# Antibody Fv variants against a Eubacteriales PARP-type domain-containing protein

The starting design was an antibody Fv modelled against a PARP-type domain-containing protein from Eubacteriales, with both its heavy chain (HC) and light chain (LC) touching the target.

Target sequence: MQDCRKCGLAVSDAAEPQQIRCYASGRLIPPADQLHRWQCLYYMEPVVEDGNVLTAEQLYLIKQAELDAQK

Starting design: VH: QVQLVQSGAEVKETGESLNISCKVSGNISRVNFVSWVRQMPGNGLEWMGRIDINKSVTNYRPSFQGHVTISADKSTSTAYLQWRSLKASDTAMYYCARPRGGSDDDSDDSPGYIIWGQGTMVTVSS VL: EIVMTQSPLTLPVTPGAPASISCRSSQSLLDSYGEINLDWYLQKPGQSPQLLIYLASKRLSGVPDRFSGSGSGTDFTLKISRVEAEDVGVYYCMQDLHRFDFGQGTRLEIK

A model of the two together, with the target as the first chain:
Amino acid sequence: MQDCRKCGLAVSDAAEPQQIRCYASGRLIPPADQLHRWQCLYYMEPVVEDGNVLTAEQLYLIKQAELDAQK
Amino acid sequence: QVQLVQSGAEVKETGESLNISCKVSGNISRVNFVSWVRQMPGNGLEWMGRIDINKSVTNYRPSFQGHVTISADKSTSTAYLQWRSLKASDTAMYYCARPRGGSDDDSDDSPGYIIWGQGTMVTVSS
Amino acid sequence: EIVMTQSPLTLPVTPGAPASISCRSSQSLLDSYGEINLDWYLQKPGQSPQLLIYLASKRLSGVPDRFSGSGSGTDFTLKISRVEAEDVGVYYCMQDLHRFDFGQGTRLEIK
Repeated sequence: MQDCRKCGLAVSDAAEPQQIRCYASGRLIPPADQLHRWQCLYYMEPVVEDGNVLTAEQLYLIKQAELDAQK
Repeated sequence: QVQLVQSGAEVKETGESLNISCKVSGNISRVNFVSWVRQMPGNGLEWMGRIDINKSVTNYRPSFQGHVTISADKSTSTAYLQWRSLKASDTAMYYCARPRGGSDDDSDDSPGYIIWGQGTMVTVSS
Repeated sequence: EIVMTQSPLTLPVTPGAPASISCRSSQSLLDSYGEINLDWYLQKPGQSPQLLIYLASKRLSGVPDRFSGSGSGTDFTLKISRVEAEDVGVYYCMQDLHRFDFGQGTRLEIK
């Protein structure tokens, strides 16, 4: 089980914090689809570096680099 | 709906610089992704990289890293593909494409499919 | 990188006969929506690629119903129930779960 609400690539609008968008796909993720059994290729735990939570954009680039290195 | 309009065909010489563009109109999403795709003559399609126009965050396929520059102008919602010094092997058709998803409105403006620009032919003579 | 493998690479077909094109991905294309991020494109001679099927099985508006897509996990099929002369071109499968990765193409030819 993966939960998009806990994914570091989840982005939300401050005005509508329940609307989660995936920075990997760019798509809105309805609440009914946020908890799923499939293993998402882009799923990442949030990362804290020097007291700062890394942004979804930063994590996306890290994930892309990781995936490219696994060739 | 969202449309991607590319700059016109280019005929260049080896060593020249080039900047081609892809303007996104109709986007209402907080993310504004554009990918560039190359098709060399007689060959298949190759993804080159993606940019988020709104945040200027760029991701390249490693084989293209350092060989081209992908950039954006948020104020005009335009993505660019740039060469500092063209080679004959850069002769190809170049497409921009909007990856599926990316609208806050998941009805009219957020189709589950990719939207493509019309293509820009680049010919580089040696 | 997700490797997309098509077969056959060249497909000669008699007009009116069915055609079947296979595409296999190196990883599952299922996303967090339960949808399969696999598209099929046709590039007719001298033209840009045009979308036929998205999300494995959804036909784009205006695409004839003789085109159908199916599959799950890592194995996908595009079928044309009755090939017509206008169907000639190169067919690509493409995934967009992890950037875009394209199959190498299947050239459909009338024999």

Numbering runs sequentially along each chain rather than following an antibody scheme. Binder residues carry the prefix HC or LC.

The Fv sat across a long target loop beginning at Y23 and a helix bearing E57, Y60 and Q64. HC CDR-H1 lay against target D13, R21, Y23 and G26, while CDR-H2 spanned the loop and the helix. LC CDR-L1 covered target R27 to P30, H36 and W38, and CDR-L3 reached target L41, Y42 and Q64 to D68.

All structures and outcomes here were computed, and no affinity was measured. Each variant was made from the best design so far, called the reference, and compared with it.

Variant 1. HC R50→V was a predicted regression from the reference. In CDR-H2, HC R50 had hydrogen-bonded to the backbone of target A24 and to target Y60, and had also packed against Y60, linking the loop to the helix. Valine is short and has no side-chain hydrogen-bond donor, which probably broke that link. The variant could not be placed on the target with confidence, and the starting design remained the reference.

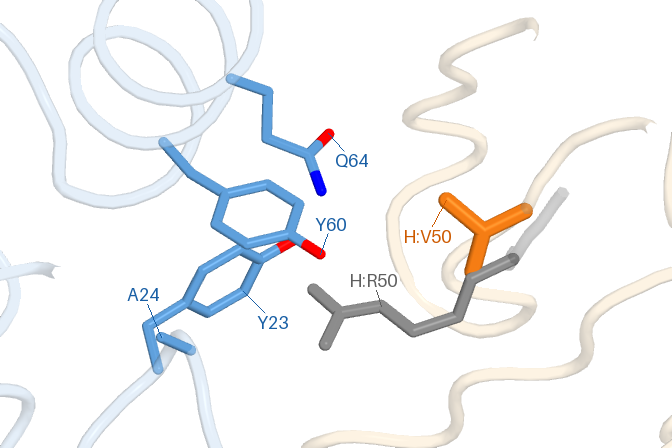
HC R50→V near target Y23, A24, Y60 and Q64, with the old side chain in gray, the new one in orange and target residues in blue. Each close-up shows one of several predicted models, with close polar atoms joined by dashes; some don't hold up in repeat predictions, and the text doesn't count them.

Variant 2. In this binder, HC R30→T, HC D104→Y and LC H98→F together boosted predicted binding. In CDR-H1, HC T30 gave up the arginine's salt bridge to target D13 but still packed there, and its short hydroxyl-bearing side chain hydrogen-bonded to the backbone of target S12 and A14. In CDR-H3, HC D104 had made no steady contact, and the tyrosine only grazed target R27. In CDR-L3, LC F98 lost the histidine's hydrogen bond to target Y42 but kept the packing on L41, Y42 and L67, a hydrophobic patch that plausibly suited phenylalanine. Elsewhere, target R27 gained a hydrogen bond from LC N37 and a salt bridge from LC D96. No single mutation could be credited, and all three were carried forward in the new reference.

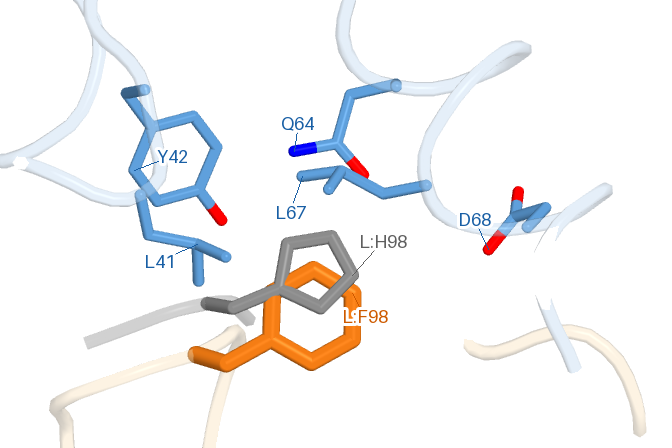
LC H98→F beside target L41, Y42, Q64, L67 and D68.

Variant 3. HC R50→M likely disfavored complex formation, by a large predicted margin. In the reference, HC R50 hydrogen-bonded to the backbone of target Y23 and A24 and to target Y60. Methionine retains much of arginine's length, yet it too gave no reliable pose. Together with the valine result, this suggested that the site needed the guanidinium group's hydrogen bonds more than a nonpolar filler. The mutation was dropped.

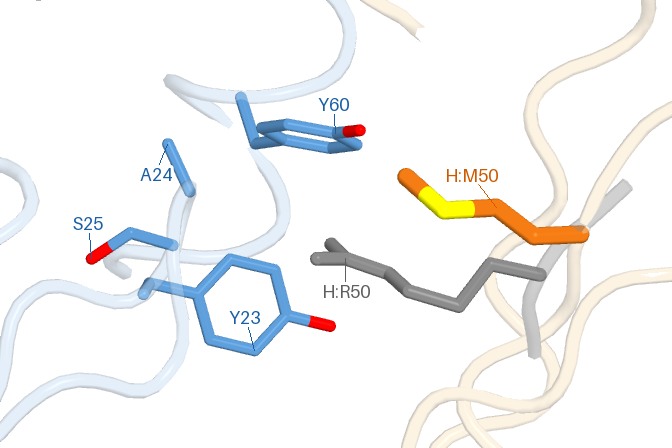
HC R50→M with target Y23, A24, S25 and Y60.

Variant 4. With HC F33→Q, the binder was predicted to bind much more weakly than the reference. HC F33, in CDR-H1, had packed against target Y23 and G26. Glycine has no side chain, so it leaves the backbone open for a flat ring to lie against. A flexible, polar glutamine probably could not supply that surface, and the model did not settle on a binding position. The reference was unchanged.

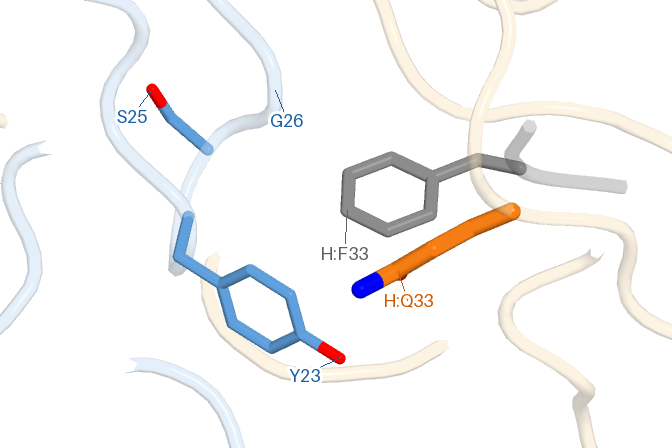
HC F33→Q next to target Y23, S25 and G26.

Variant 5. HC D52→Q gave a binder expected to hold the target far more loosely. HC D52, in CDR-H2, had both packed against target Y23 and hydrogen-bonded to it. Glutamine can also form hydrogen bonds, but it is longer and uncharged, so the contact may have depended on the reach or charge of a short carboxylate. No dependable complex emerged, and the aspartate was retained.

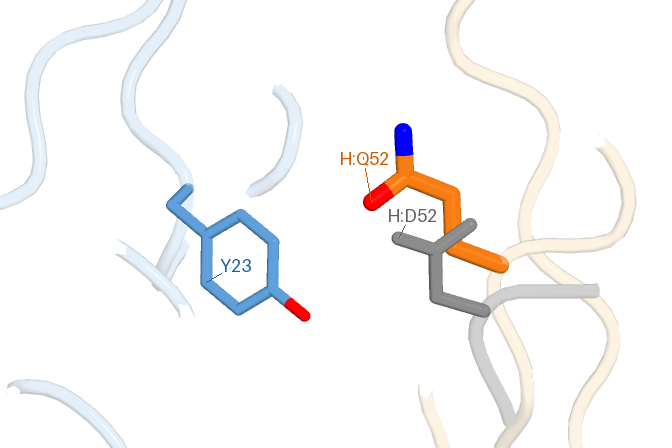
HC D52→Q beside target Y23.

Variant 6. The HC K55→Y substitution sharply reduced predicted affinity for the target. HC K55, also in CDR-H2, had lain against target E57 on the helix and formed a salt bridge with it. Tyrosine removed the positive charge and put a bulky ring at a position facing an acidic residue, either of which could have contributed. The variant's placement was uncertain, and it was not kept.

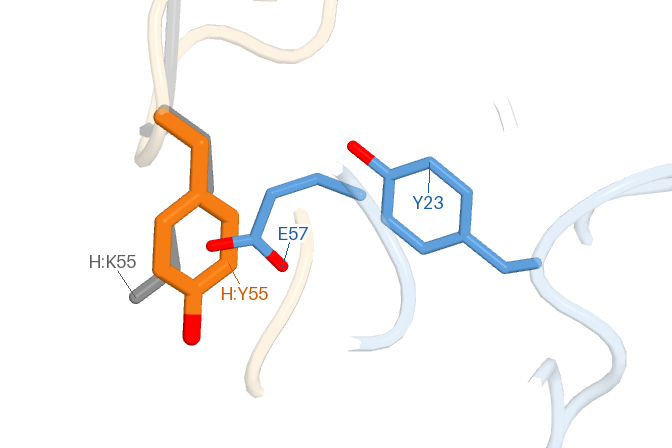
HC K55→Y with target Y23 and E57.

Variant 7. LC Y33→D was a step back from the reference in the prediction. In the reference, this CDR-L1 tyrosine packed against target C4, I29, D33 and H36. Aspartate offers much less packing surface and would have brought a negative charge near target D33. The lost ring was a plausible cause, although without a trustworthy pose the new contacts could not be read. The tyrosine stayed.

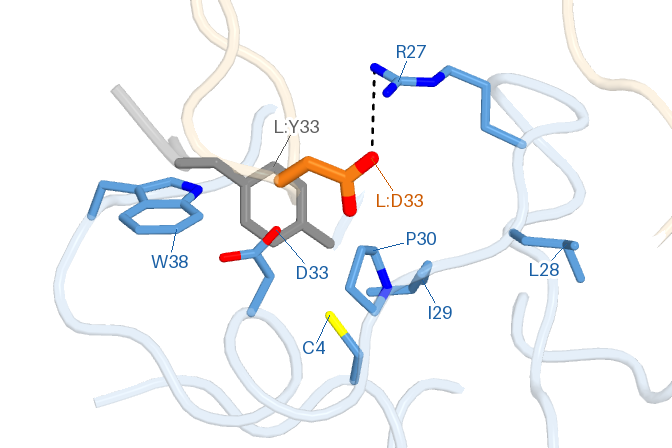
LC Y33→D among target C4, R27, L28, I29, P30, D33 and W38.

Variant 8. Combining HC F33→K with LC Y33→S greatly reduced modelled binding. Both chains lost an aromatic ring, the HC one from target Y23 and G26 and the LC one from target C4, I29, D33 and H36. Neither a flexible, charged lysine nor a small serine offers a comparable flat face, and the Fv had no well-defined position on the target. The result agreed with variants 4 and 7 but did not show how much each mutation cost. Both were discarded.

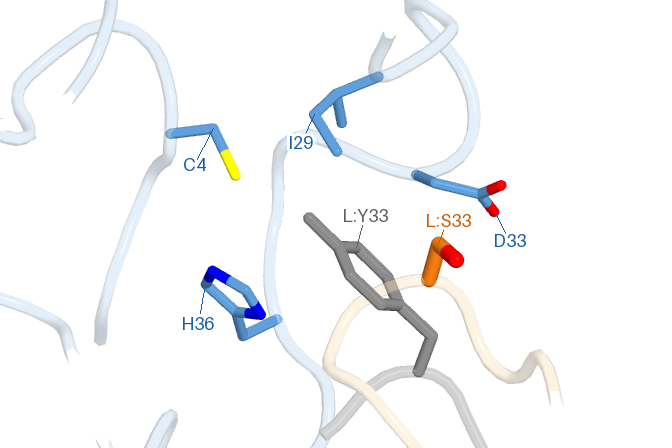
LC Y33→S near target C4, I29, D33 and H36, with the variant laid onto the earlier design's pose.

Variant 9. HC S29→G, HC T30→S and LC R99→Y together were predicted to disfavor complex formation. In CDR-H1, HC S29 had hydrogen-bonded to target R21, whereas the glycine only brushed target D13. HC S30 lacked the threonine's hydrogen bonds to the target S12 and A14 backbone and made only faint contact. In CDR-L3, LC Y99 kept a hydrogen bond to target Q64 and packed against it, but replaced the salt bridge to target D68 with a hydrogen bond. The salt bridge between LC D96 and target R27 also disappeared. The loss of polar contacts on both chains may have explained the decline, and none of the mutations was adopted.

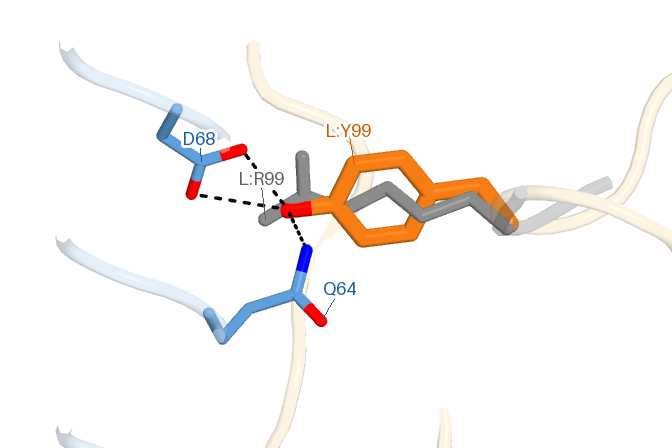
LC R99→Y beside target Q64 and D68.

Variant 10. With HC P111→D, the binder was computed to bind more strongly than the reference. Neither the proline nor the aspartate at this CDR-H3 position touched the target steadily. Elsewhere, LC S32 moved from target H36 and C40 onto P30, and HC P62 in the framework gained packing on target D68. These shifts did not clearly explain the gain, though removing a proline may have let CDR-H3 take a different shape. This variant became the reference.

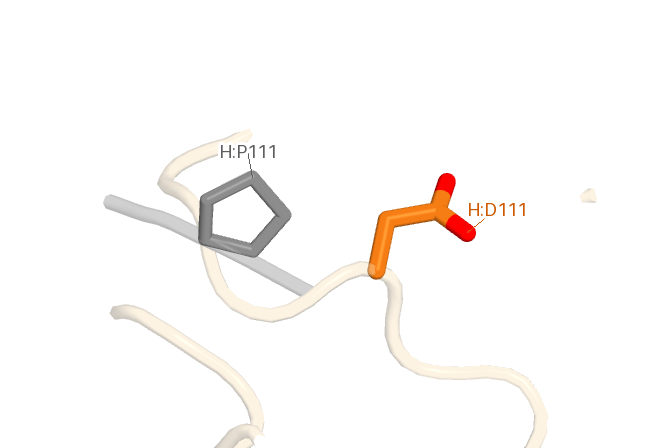
HC P111→D, with the old binder laid onto the new pose and no target residue close enough to be drawn.

Variant 11. The combination of HC K55→F, HC P99→R and LC Y33→S was predicted to bind far more loosely. The mutations removed the HC K55 salt bridge to target E57 and the LC Y33 ring, which by then rested on target L28 and P30. HC P99, in CDR-H3, had only just reached target S25. No credible pose was obtained. Other substitutions at HC K55 and LC Y33 had each lowered predicted binding alone, so the result said little about the arginine. The reference stood.

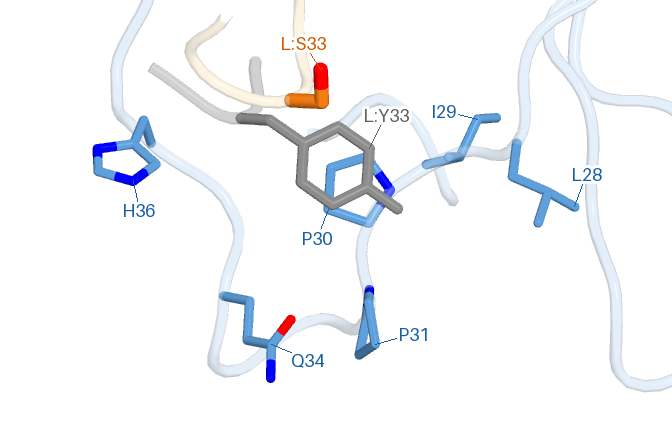
LC Y33→S near target L28, I29, P30, P31, Q34 and H36, with the variant laid onto the earlier design's pose.

Variant 12. The paired substitutions HC V31→I and HC K55→F strongly reduced predicted affinity. HC V31, in CDR-H1, had packed on target Y23 and G26, and isoleucine added one carbon at that contact. Phenylalanine, like the tyrosine in variant 6, could not form a salt bridge with target E57. That loss was the likelier cause, but the pose was unresolved and crowding by the isoleucine could not be excluded. Neither mutation was kept.

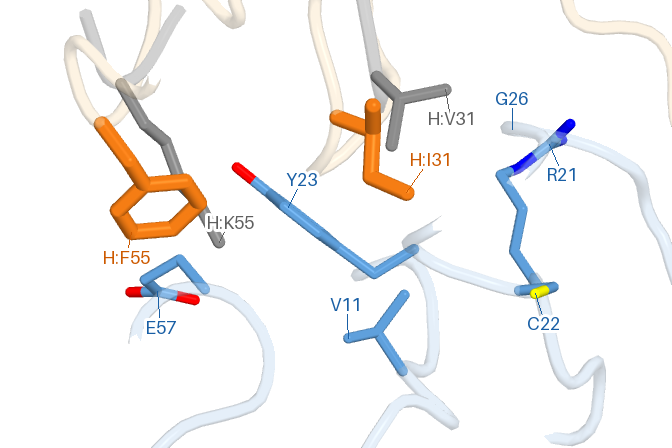
HC V31→I and HC K55→F with target V11, R21, C22, Y23, G26 and E57.

Variant 13. HC D105→S with HC S107→T was a large predicted regression from the reference. Both positions lay in CDR-H3. HC D105 had lightly touched target R21 and L28, and the serine grazed only L28, while HC position 107 made no steady contact before or after. Elsewhere, HC N59 lost a hydrogen bond to target Y60 and LC S32 lost its contacts with target P30 and H36, although a few new contacts appeared. Removing a negative charge near target R21 may have mattered, but the contacts did not account for the size of the drop. The variant was set aside.

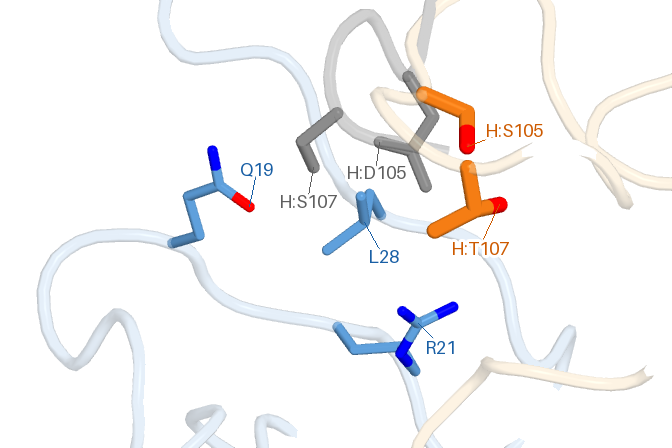
HC D105→S and HC S107→T with target Q19, R21 and L28.

Variant 14. In this binder, HC T30→R and LC Y33→S markedly reduced predicted binding. HC T30 had been only marginally in contact with target D13 and R21 in the reference. The restored arginine packed on D13 without recovering its original salt bridge. LC S33 skimmed target L28, I29, P30, D33 and W38, where the tyrosine had packed on L28 and P30. HC V31 and HC R50 also lost contacts with target Y23. The result again pointed to a need for the LC ring, although the serine was never tested alone. Both mutations were left behind.

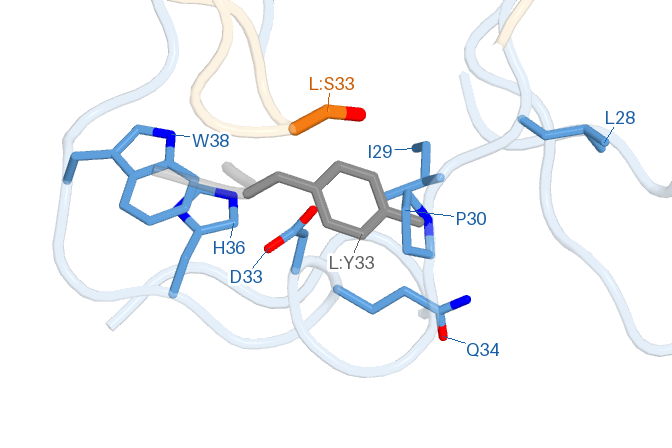
LC Y33→S among target L28, I29, P30, D33, Q34, H36 and W38.

Variant 15. HC F33→W with HC P99→R likely favored complex formation, according to the prediction. HC F33 had packed on target Y23 and G26. The larger tryptophan kept the packing on Y23, extended to target Y60 and hydrogen-bonded to the Y23 backbone, which phenylalanine's ring cannot do. Where the proline had only grazed target S25, HC R99 hydrogen-bonded to its backbone and packed on target R27, despite their like charges. Elsewhere, HC G102 gained a backbone hydrogen bond to target R21, while HC R50 lost its bond to the Y23 backbone. Both new side chains made plausible contributions, but neither was isolated. The pair was carried forward.

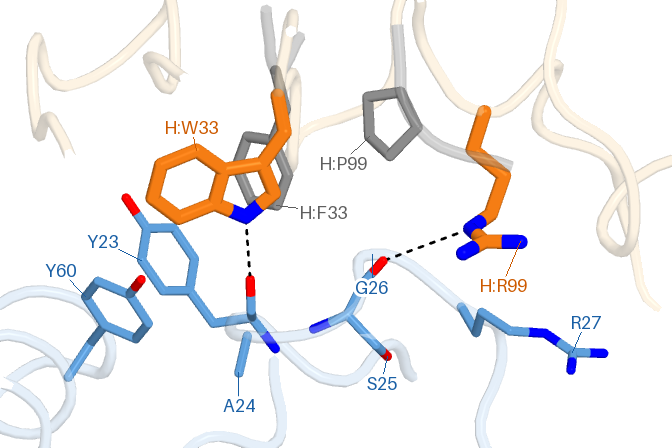
HC F33→W and HC P99→R with target Y23, A24, S25, G26, R27 and Y60.

Variant 15 was the best design overall, with a confidently modelled interface and far better predicted binding than the start. It carried HC R30→T, F33→W, P99→R, D104→Y and P111→D, plus LC H98→F.

Final design: VH: QVQLVQSGAEVKETGESLNISCKVSGNISTVNWVSWVRQMPGNGLEWMGRIDINKSVTNYRPSFQGHVTISADKSTSTAYLQWRSLKASDTAMYYCARRRGGSYDDSDDSDGYIIWGQGTMVTVSS VL: EIVMTQSPLTLPVTPGAPASISCRSSQSLLDSYGEINLDWYLQKPGQSPQLLIYLASKRLSGVPDRFSGSGSGTDFTLKISRVEAEDVGVYYCMQDLFRFDFGQGTRLEIK

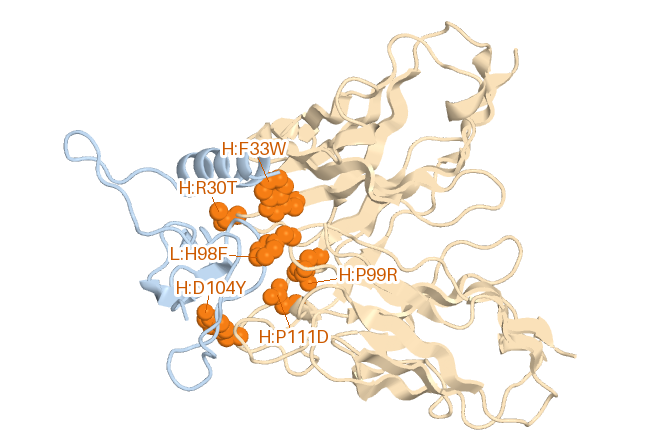
The whole final complex, with the target in pale blue, the binder in pale orange and side chains that differ from the start as orange spheres.

In the final model, two earlier CDR-H3 mutations made contacts that were absent when they were introduced. HC Y104 packed on target Q19, L28 and P31 and hydrogen-bonded to the backbone of target I20 and I29. HC D111 formed a salt bridge with target R21.

Overall, the predictions favored a binder that gripped the target loop from Y23 to P31 together with the helix at E57 and Y60. The best-supported positions were an aromatic ring at HC 33 against target Y23, arginine at HC 50 bonding to target A24 and Y60, aspartate at HC 52 for target Y23, lysine at HC 55 opposite target E57, and tyrosine at LC 33 near target P30. Aspartate was also preferred to proline at HC 111. Tryptophan at HC 33, threonine at HC 30, arginine at HC 99, tyrosine at HC 104 and phenylalanine at LC 98 were supported only in combination. The predictions argued against nonpolar replacements for HC R50, a longer neutral side chain for HC D52, aromatics in place of HC K55, and small or flexible polar residues at position 33 of either chain. They also advised care around HC D105 and S107, where a pair of modest changes at the edge of the interface was costly.